Interviewer: This site mixes charged side chains with hydrophobic patches and exposed loop backbone, so a binder must bury surface without stranding polar groups. The target is the Na+-translocating membrane potential-generating system MpsC domain-containing protein from Bacillota.

Target sequence: MGDNLINAFSREKTKPKLSEQQRKKLQHEFKLHMEQYFKQKLGKGVDYTKVTICEDMLVIRGEGFLTEPEKFIAQTPSGRRTIRAARSHVALQHFQDNIRYFEEKLGAKVIHNIGGMEPDKDFWMNTLIFDRSFT

Starting minibinder, 93 residues: GRRRDDADEELAEAKREIGIQGDFLIFLLSVYREIIREQLAEISASGANSEEARAAKRQILAEAADFRPQARRQFDLSPERMLRRARRRRRRR

This is the structural model for those sequences.
């Protein structure tokens, strides 16, 4: 009764912070979700993905995301500009495809979506900022 | 028999992945083409009609013309080679 009642109160009156177990579980679930999404959309998996939930932020980092065409053109300044431009479009599309999923899982609304990429290092990072803190 | 069915399934998956990567390559090439177009337009908008401006345009176009053949040579999009890679990954697991 007591612990279950406390959880029921949290649902009715306030949105509770994530426990450490809940946070780690969501981070793992989001990691797998993102890896599957990009494999399905770009035909290439990822070498390394890390998802971090901290305060009001969901941070997604990746290494080894570049497809073989991208690795080839990354050797020139025009090619790196091309990668950044193309990947900005991909990031927008993935945000549009996945915003509802993240908001439902976290019980919050996204208010900022910021990302970037370093093609030379085969590295990218996307940060979603929400309208409440989770930790 | 069974081994052939498994190989056919792996080949079909490799073909799907190659198709998706090919679609992304087409998109990537369209973005590259737009970047080149913007660079050329920038030179033209500067009002430059000097030999230096024309040389810069020629160099940009020469680099763009080299890109597609090199990209094809660098890609291993053979379904059979993809299948061999998939088989090696399964055997190593």
């Amino acid at each position: 009764m007591g612990d279950n009642l406390i959880n029921a109160f949290s649902r009715e009156k306030t949105k509770p912070k994530l426990s450490e177990q809940q946070r780690k579980k969501l981070q793992h679930e989001f990691k797998l979700h993102m890896e599957q999404y990009f494999k399905q959309k770009l035909g290439k998996g990822v070498d390394y993905t890390k998802v971090t939930i901290c305060e009001d932020m969901l941070v997604i980092r990746g290494e080894g995301f570049l497809t073989e065409p991208e690795k080839f053109i990354a050797q020139t300044p025009s090619g790196r500009r091309t990668i950044r431009a193309a990947r900005s479009h991909v990031a927008l599309q993935h945000f549009q495809d996945n915003i509802r999923y993240f908001e439902e899982k976290l019980g919050a609304k996204v208010i900022h979506n910021i990302g970037g990429m370093e093609p030379d290092k085969d590295f990218w990072m996307n940060t979603l900022i929400f309208d409440r803190s989770f930790t | 028999g069974r081994r052939r069915d498994d190989a056919d399934e792996e080949l079909a998956e490799a073909k799907r992945e190659i198709g998706i990567q090919g679609d992304f390559l087409i998109f990537l090439l369209s973005v590259y083409r737009e970047i080149i177009r913007e660079q050329l337009a920038e030179i033209s908008a500067s009002g430059a009609n000097s030999e230096e401006a024309r040389a810069a345009k020629r160099q940009i176009l020469a680099e763009a013309a080299d890109f597609r053949p090199q990209a094809r040579r660098q890609f291993d999009l053979s379904p059979e080679r993809m299948l061999r890679r998939a088989r090696r990954r399964r055997r190593r697991r």

What is the evidence?

Designer: Every structure and every effect on binding here comes from computation, not experiment.

Interviewer: The first trial is p.Ile20Val/p.Gln21Arg, in binder helix 1. The start has no reliable pose to show contacts. Does predicted binding improve?

Designer: Yes, greatly, and this becomes the running best. Val20 rests against target Lys41, Leu42 and Gly43, while Arg21 hydrogen-bonds to the Gly43 backbone. Glycine leaves backbone accessible, so the pair may anchor the helix there, though neither mutation can be credited alone.

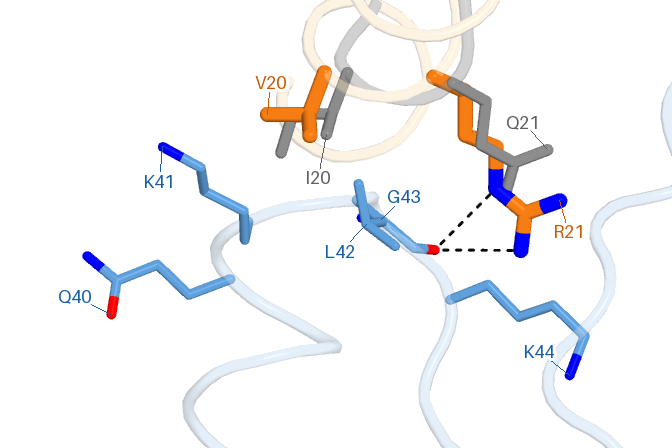
Mutations p.Ile20Val/p.Gln21Arg beside target Gln40 to Lys44, with old side chains gray, new ones orange and target residues blue. Throughout, dashed lines are the polar contacts of just the one model drawn; the text follows the consensus of the predictions, so the two can differ.

Interviewer: Binder Val20 touches that stretch, Tyr32 meets target Ser78 and Thr82, and Phe67, in helix 2, meets target Phe72 and Ile73. Is complex formation favoured or disfavoured by p.Val20Ile/p.Tyr32His/p.Phe67Asn?

Designer: Strongly disfavoured in the prediction. No dependable pose remains. Replacing two large aromatic side chains may remove too much packing, but the effects cannot be separated here.

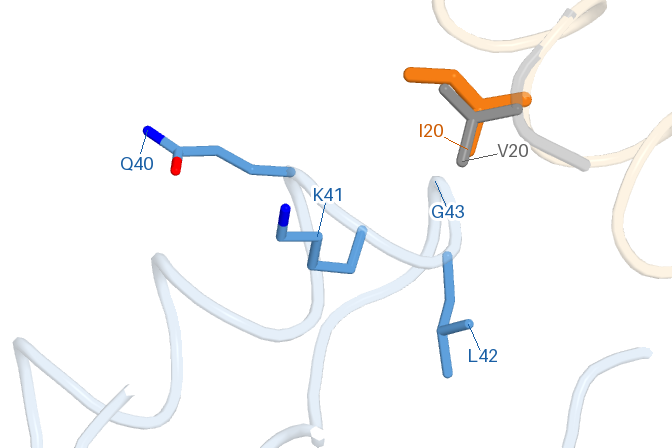
Mutation p.Val20Ile beside target Lys41, Leu42 and Gly43.

Interviewer: Binder Arg21 bonds to target Gly43, Tyr32 covers target Ser78 and Thr82, and Ile35 lies against target Arg81 and Thr82. In what direction, if any, would p.Arg21Tyr/p.Tyr32Ser/p.Ile35Gln move binding?

Designer: Sharply downward, as modelled. The binder's placement becomes uncertain, perhaps because two separate footholds along helix 1 change together.

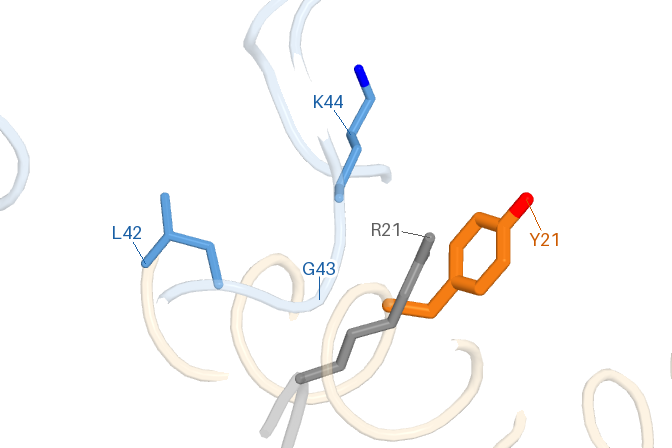
Mutation p.Arg21Tyr, overlaid on the earlier pose, near target Leu42, Gly43 and Lys44.

Interviewer: Binder Gln39 hydrogen-bonds to target Ser78, and Phe67 contacts target Phe72 and Ile73. Is p.Gln39Asp/p.Phe67Asn deleterious to binding?

Designer: No, it is predicted to be advantageous, and both mutations carry forward. Asp39 keeps the hydrogen bond and adds a salt bridge to target Arg81. Asn67 still touches target Phe72, now joined by binder Gln74. The new charge pair plausibly outweighs the lost ring.

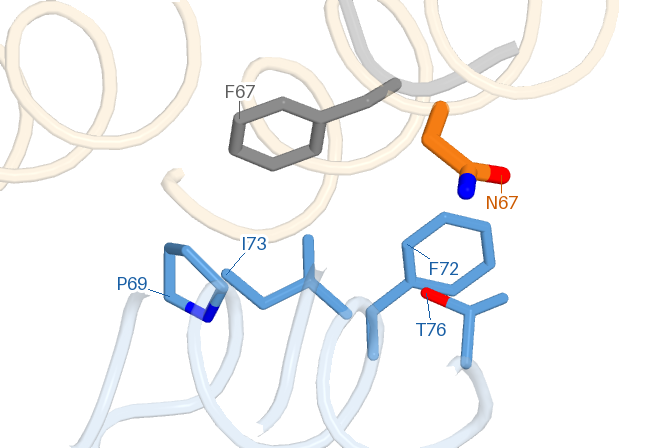
Mutation p.Phe67Asn among target Pro69, Phe72, Ile73 and Thr76.

Interviewer: Binder Glu17 forms a salt bridge with target Lys39, Arg21 meets target Gly43 and Lys44, and Val31 touches target Thr82 and Ala86. Does p.Glu17His/p.Arg21Tyr/p.Val31Thr make a better binder?

Designer: No, a far worse one by prediction, without a settled pose. Giving up the charge pair, altering the loop contact and putting a hydroxyl beside a methyl group could all contribute.

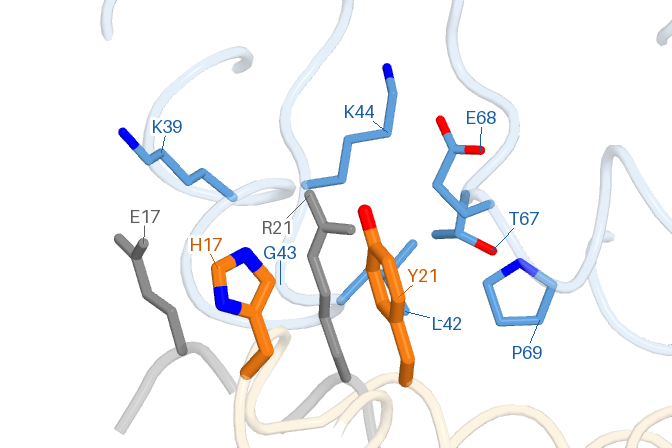
Mutations p.Glu17His/p.Arg21Tyr near target Lys39, Gly43 and Lys44.

Interviewer: Binder Tyr32 lies over target Ser78 and Thr82, and Gln70 against target Phe72. Compared with the running best, does p.Tyr32His/p.Gln70Gly improve binding?

Designer: No, computed binding declines steeply. His32 keeps both neighbours and even hydrogen-bonds to target Thr82, while Gly70 makes no lasting contact. Binder Glu38 gains a salt bridge to target Arg81, but Glu17 loses its bridge and Val20 leaves target Leu42 and Gly43. The smaller ring may shift helix 1 at the expense of those distant contacts.

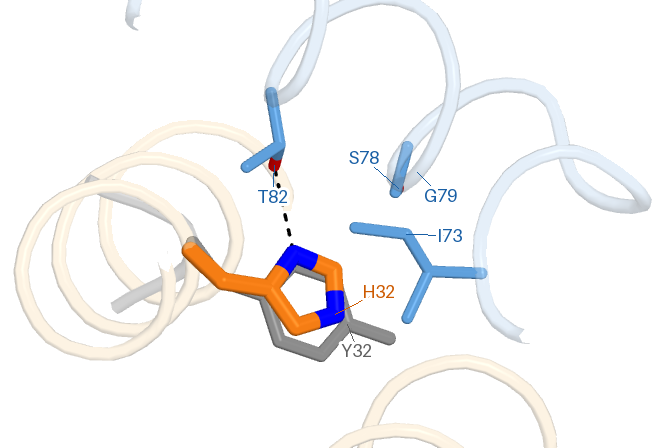
Mutation p.Tyr32His beside target Ile73, Ser78 and Thr82.

Interviewer: Binder Arg21 contacts target Gly43 and Lys44, and Ile35 touches target Ser78, Arg81 and Thr82. Is complex formation favoured or disfavoured by p.Arg21Leu/p.Ile35Asn?

Designer: Heavily disfavoured in the model, which cannot place the binder reliably. Leucine's side chain cannot hydrogen-bond and asparagine is a poor helix former, so the combination may weaken both contact and helix.

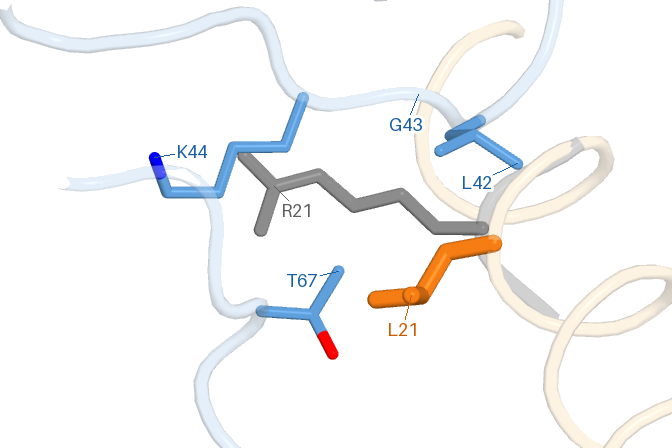
Mutation p.Arg21Leu near target Leu42, Gly43 and Lys44.

Interviewer: Binder Gly19 and Asp66 have no consistent target partners, while Val20 meets target Lys41 through Gly43. Which way, if any, would p.Gly19Glu/p.Val20Ile/p.Asp66Tyr move binding?

Designer: Upward, by prediction, giving a new running best. Ile20 sits on target Leu42 and Gly43, Tyr66 grazes target Phe72, and Glu19 has no partner. These contacts explain little, although replacing glycine may steady the helix. The return of isoleucine suggests that Arg21 mattered more in the first trial.

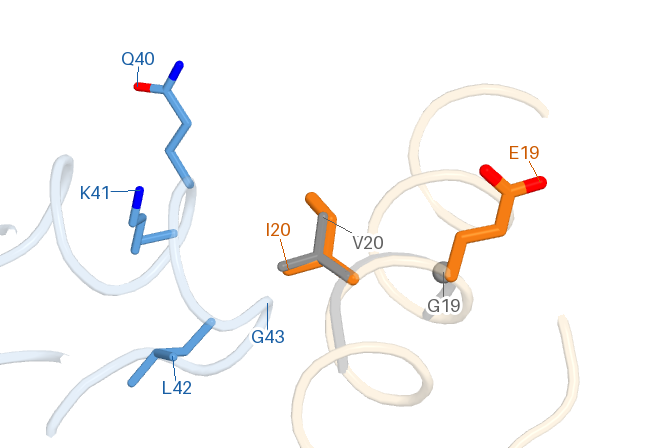
Mutations p.Gly19Glu/p.Val20Ile with target Gln40 to Gly43.

Interviewer: Binder Ile36 only brushes target Ser78, and Ala71 lightly touches target Pro69, Phe72 and Ile73. Is p.Ile36Met/p.Ala71Leu deleterious?

Designer: Yes, it is expected to harm binding. Met36 remains marginal, and Leu71 presses on target Ile73. Binder Glu63 and Tyr66 gain hydrogen bonds, but Arg21, Asn67 and Gln74 each lose packing. Extra bulk at 71 may nudge helix 2 into a poorer fit.

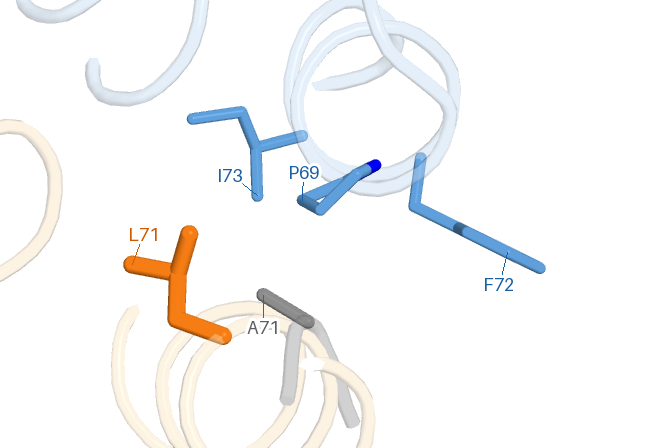
Mutation p.Ala71Leu beside target Pro69, Phe72 and Ile73.

Interviewer: In helix 2, binder Ala62 and Pro69 make no regular target contact, and Gln70 touches target Phe72. Does p.Ala62Glu/p.Pro69Ala/p.Gln70Gly make a better binder?

Designer: Yes, in the prediction it does, and all three are kept. Glu62 and Ala69 stay off the target, and Gly70 skims target Phe72. Binder Tyr32 and Glu63 gain hydrogen bonds to target Ser78, Asn67 moves to target Ile73, and Ile35 loses packing. Removing a proline may let the helix settle better, though that mutation is not isolated.

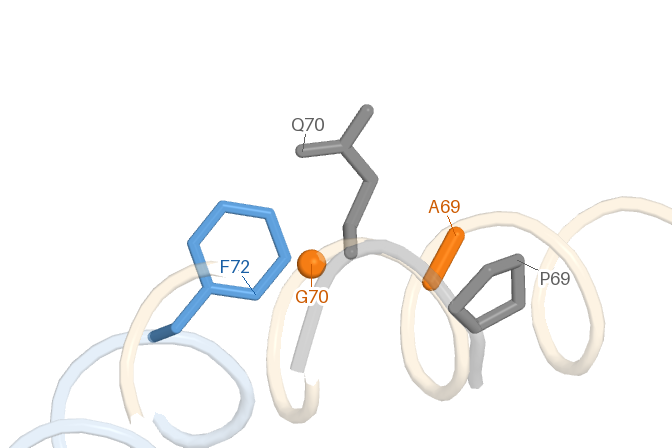
Mutations p.Pro69Ala/p.Gln70Gly near target Phe72.

Interviewer: Binder Ile20 meets target Leu42 and Gly43, Phe27 covers target Ala86 and His89, and Glu63 engages target Thr76 and Ser78. Is p.Ile20Trp/p.Phe27Glu/p.Glu63Asn expected to keep, gain or lose binding?

Designer: It is expected to lose some. Trp20 retains only target Leu42, Glu27 scarcely reaches target His89, and Asn63 disengages. Despite new packing elsewhere, binder Glu17 loses its salt bridge and Arg21 its backbone bond. Tryptophan may crowd the loop, while glutamate probably replaces an aromatic face poorly.

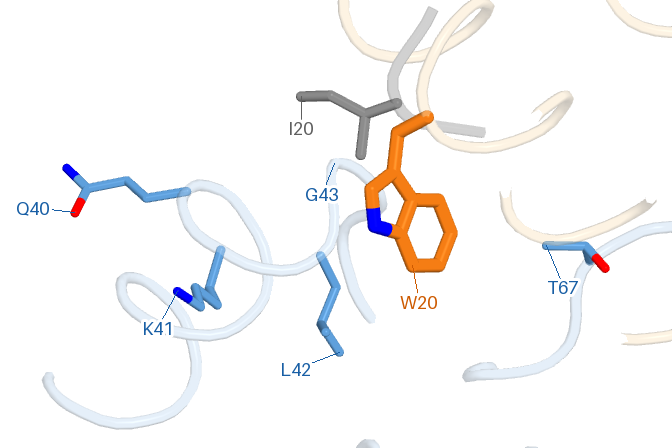
Mutation p.Ile20Trp near target Leu42, Gly43 and Thr67.

Interviewer: Binder Phe24 nestles among target Leu42, Thr67, Glu70 and Arg87. Binder Val31 touches target Thr82 and Ala86, and Ala71 target Pro69. Against the running best, does p.Phe24Ser/p.Val31Met/p.Ala71Ile improve binding?

Designer: No, modelled binding falls a long way. Ser24 hydrogen-bonds to the backbone of target Lys41, Met31 reaches target Ala85, Ala86 and His89, and Ile71 adds target Ile73. These gains probably cannot repay emptying the space the ring fills, and the two larger residues may also disturb the fit.

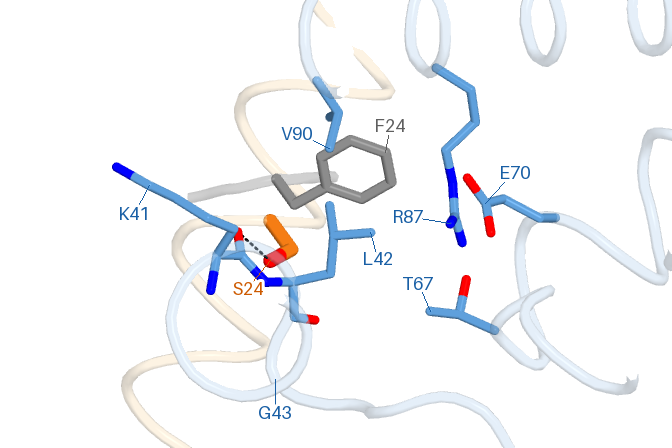
Mutation p.Phe24Ser among target Leu42, Thr67, Glu70 and Arg87.

Interviewer: Binder Leu28 contacts target Glu70, Ile73 and Thr82, Ile35 grazes target Arg81 and Thr82, and Asp39 pairs with that arginine. Is complex formation favoured or disfavoured by p.Leu28Ile/p.Ile35Met/p.Asp39Glu?

Designer: Neither; predicted binding is about the same, so the running best stands. Ile28 keeps only target Glu70, Met35 lies against target Ser78 and Arg81, and Glu39 preserves the salt bridge. Packing lost and gained may roughly cancel.

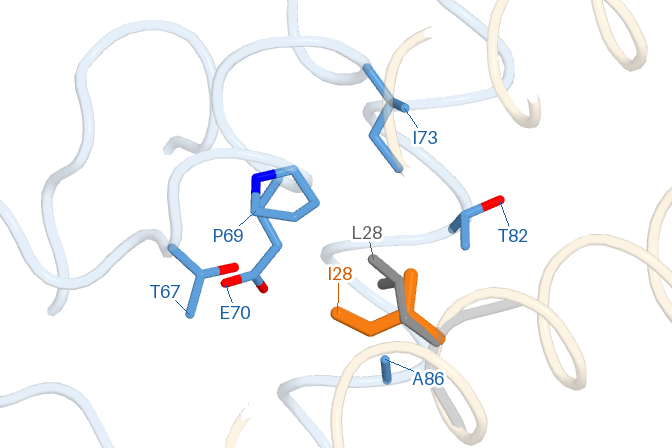
Mutation p.Leu28Ile beside target Glu70, Ile73 and Thr82.

Interviewer: Binder Ile20 and Arg21 cover target Leu42 through Lys44, including the backbone bond, while Ile35 sits at the interface's edge. In what direction, if any, would p.Ile20Leu/p.Arg21Gly/p.Ile35Thr move binding?

Designer: Computed binding stays roughly put, and nothing carries forward. Leu20 meets target Gln40 and Gly43, Gly21 hardly touches the loop, and Thr35 hydrogen-bonds to target Thr82. Arg21 is therefore dispensable in this combination, possibly because the new bond compensates.

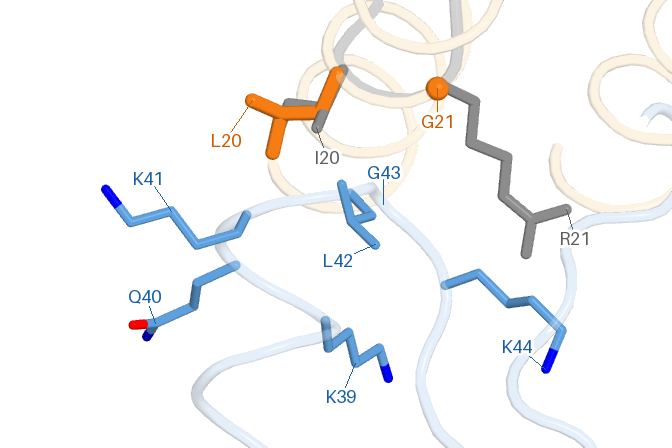
Mutations p.Ile20Leu/p.Arg21Gly beside target Lys39 to Lys44.

Interviewer: Binder Arg21 bonds to target Gly43, Phe24 fills its hollow by target Leu42, and Ala71 touches target Pro69. Is p.Arg21Met/p.Phe24Asn/p.Ala71Gly deleterious?

Designer: Yes, severely so in the prediction. Met21 touches target Gly43 without the bond, Gly71 makes only glancing contact, and Asn24 hydrogen-bonds to the backbone of target Lys41 and Leu42. Again, polar bonds at 24 seem a poor exchange for aromatic packing, although the other mutations may share the cost.

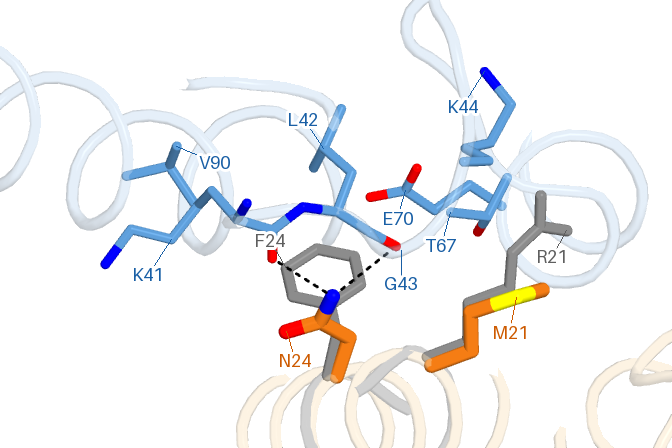
Mutations p.Arg21Met/p.Phe24Asn near target Lys41, Leu42, Gly43 and Thr67.

Interviewer: Binder Arg21 holds the target loop, Leu28 sits among target Glu70, Ile73 and Thr82, and Ile35 brushes target Arg81 and Thr82. Should p.Arg21Leu/p.Leu28Trp/p.Ile35Pro keep, gain or lose binding?

Designer: It is predicted to lose a great deal, leaving no trustworthy pose. Tryptophan may overfill leucine's space, and proline probably disrupts helix 1.

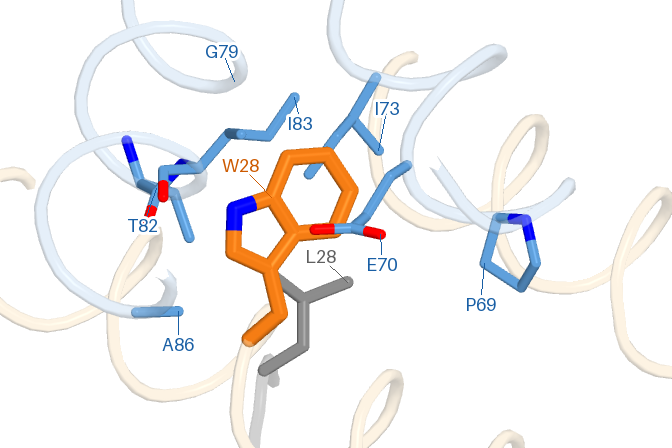
Mutation p.Leu28Trp, overlaid on the earlier pose, among target Glu70, Ile73 and Thr82.

Interviewer: Which design is best overall?

Designer: The one from the tenth trial, with a confident modelled interface and far better predicted binding than the start. It carries p.Gly19Glu/p.Gln21Arg/p.Gln39Asp/p.Ala62Glu/p.Asp66Tyr/p.Phe67Asn/p.Pro69Ala/p.Gln70Gly, with position 20 back at isoleucine.

Final sequence: GRRRDDADEELAEAKREIEIRGDFLIFLLSVYREIIREDLAEISASGANSEEARAAKRQILEEAAYNRAGARRQFDLSPERMLRRARRRRRRR

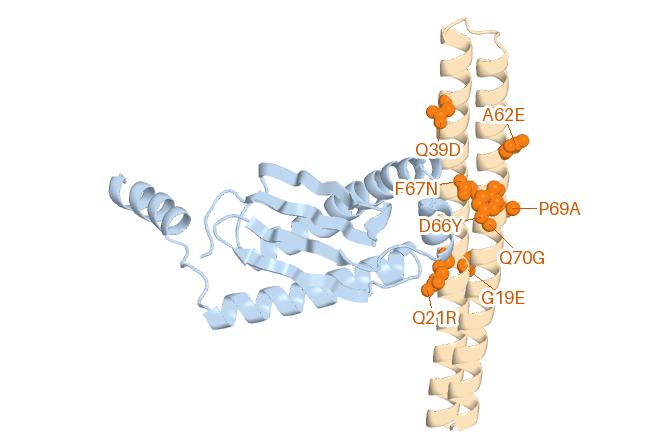
The final complex, with the target pale blue, the binder pale orange and side chains that differ from the start as orange spheres.

Interviewer: What does this target want from a binder?

Designer: The predictions favour a hydrophobic face on helix 1: Phe24 in the hollow by target Leu42, Phe27 and Val31 over target Ala86, a medium aliphatic residue at 28, and Tyr32 across target Ser78 and Thr82. Acids flank that face, with Glu17 meeting target Lys39 and aspartate or glutamate at 39 meeting target Arg81. Near target Gly43, an aliphatic residue suits position 20, and Arg21 offers a useful but replaceable backbone bond.

On helix 2, they favour polar Glu63 and Asn67 near target Thr76, Tyr66 and Gln74 against target Phe72, and a small Ala71 on target Pro69.

They disfavour combinations with small polar residues at 24, histidine or serine at 32, tryptophan at 20 or 28, extra bulk at 71, or proline within a helix. Because every trial changes several residues, each of these preferences remains an inference.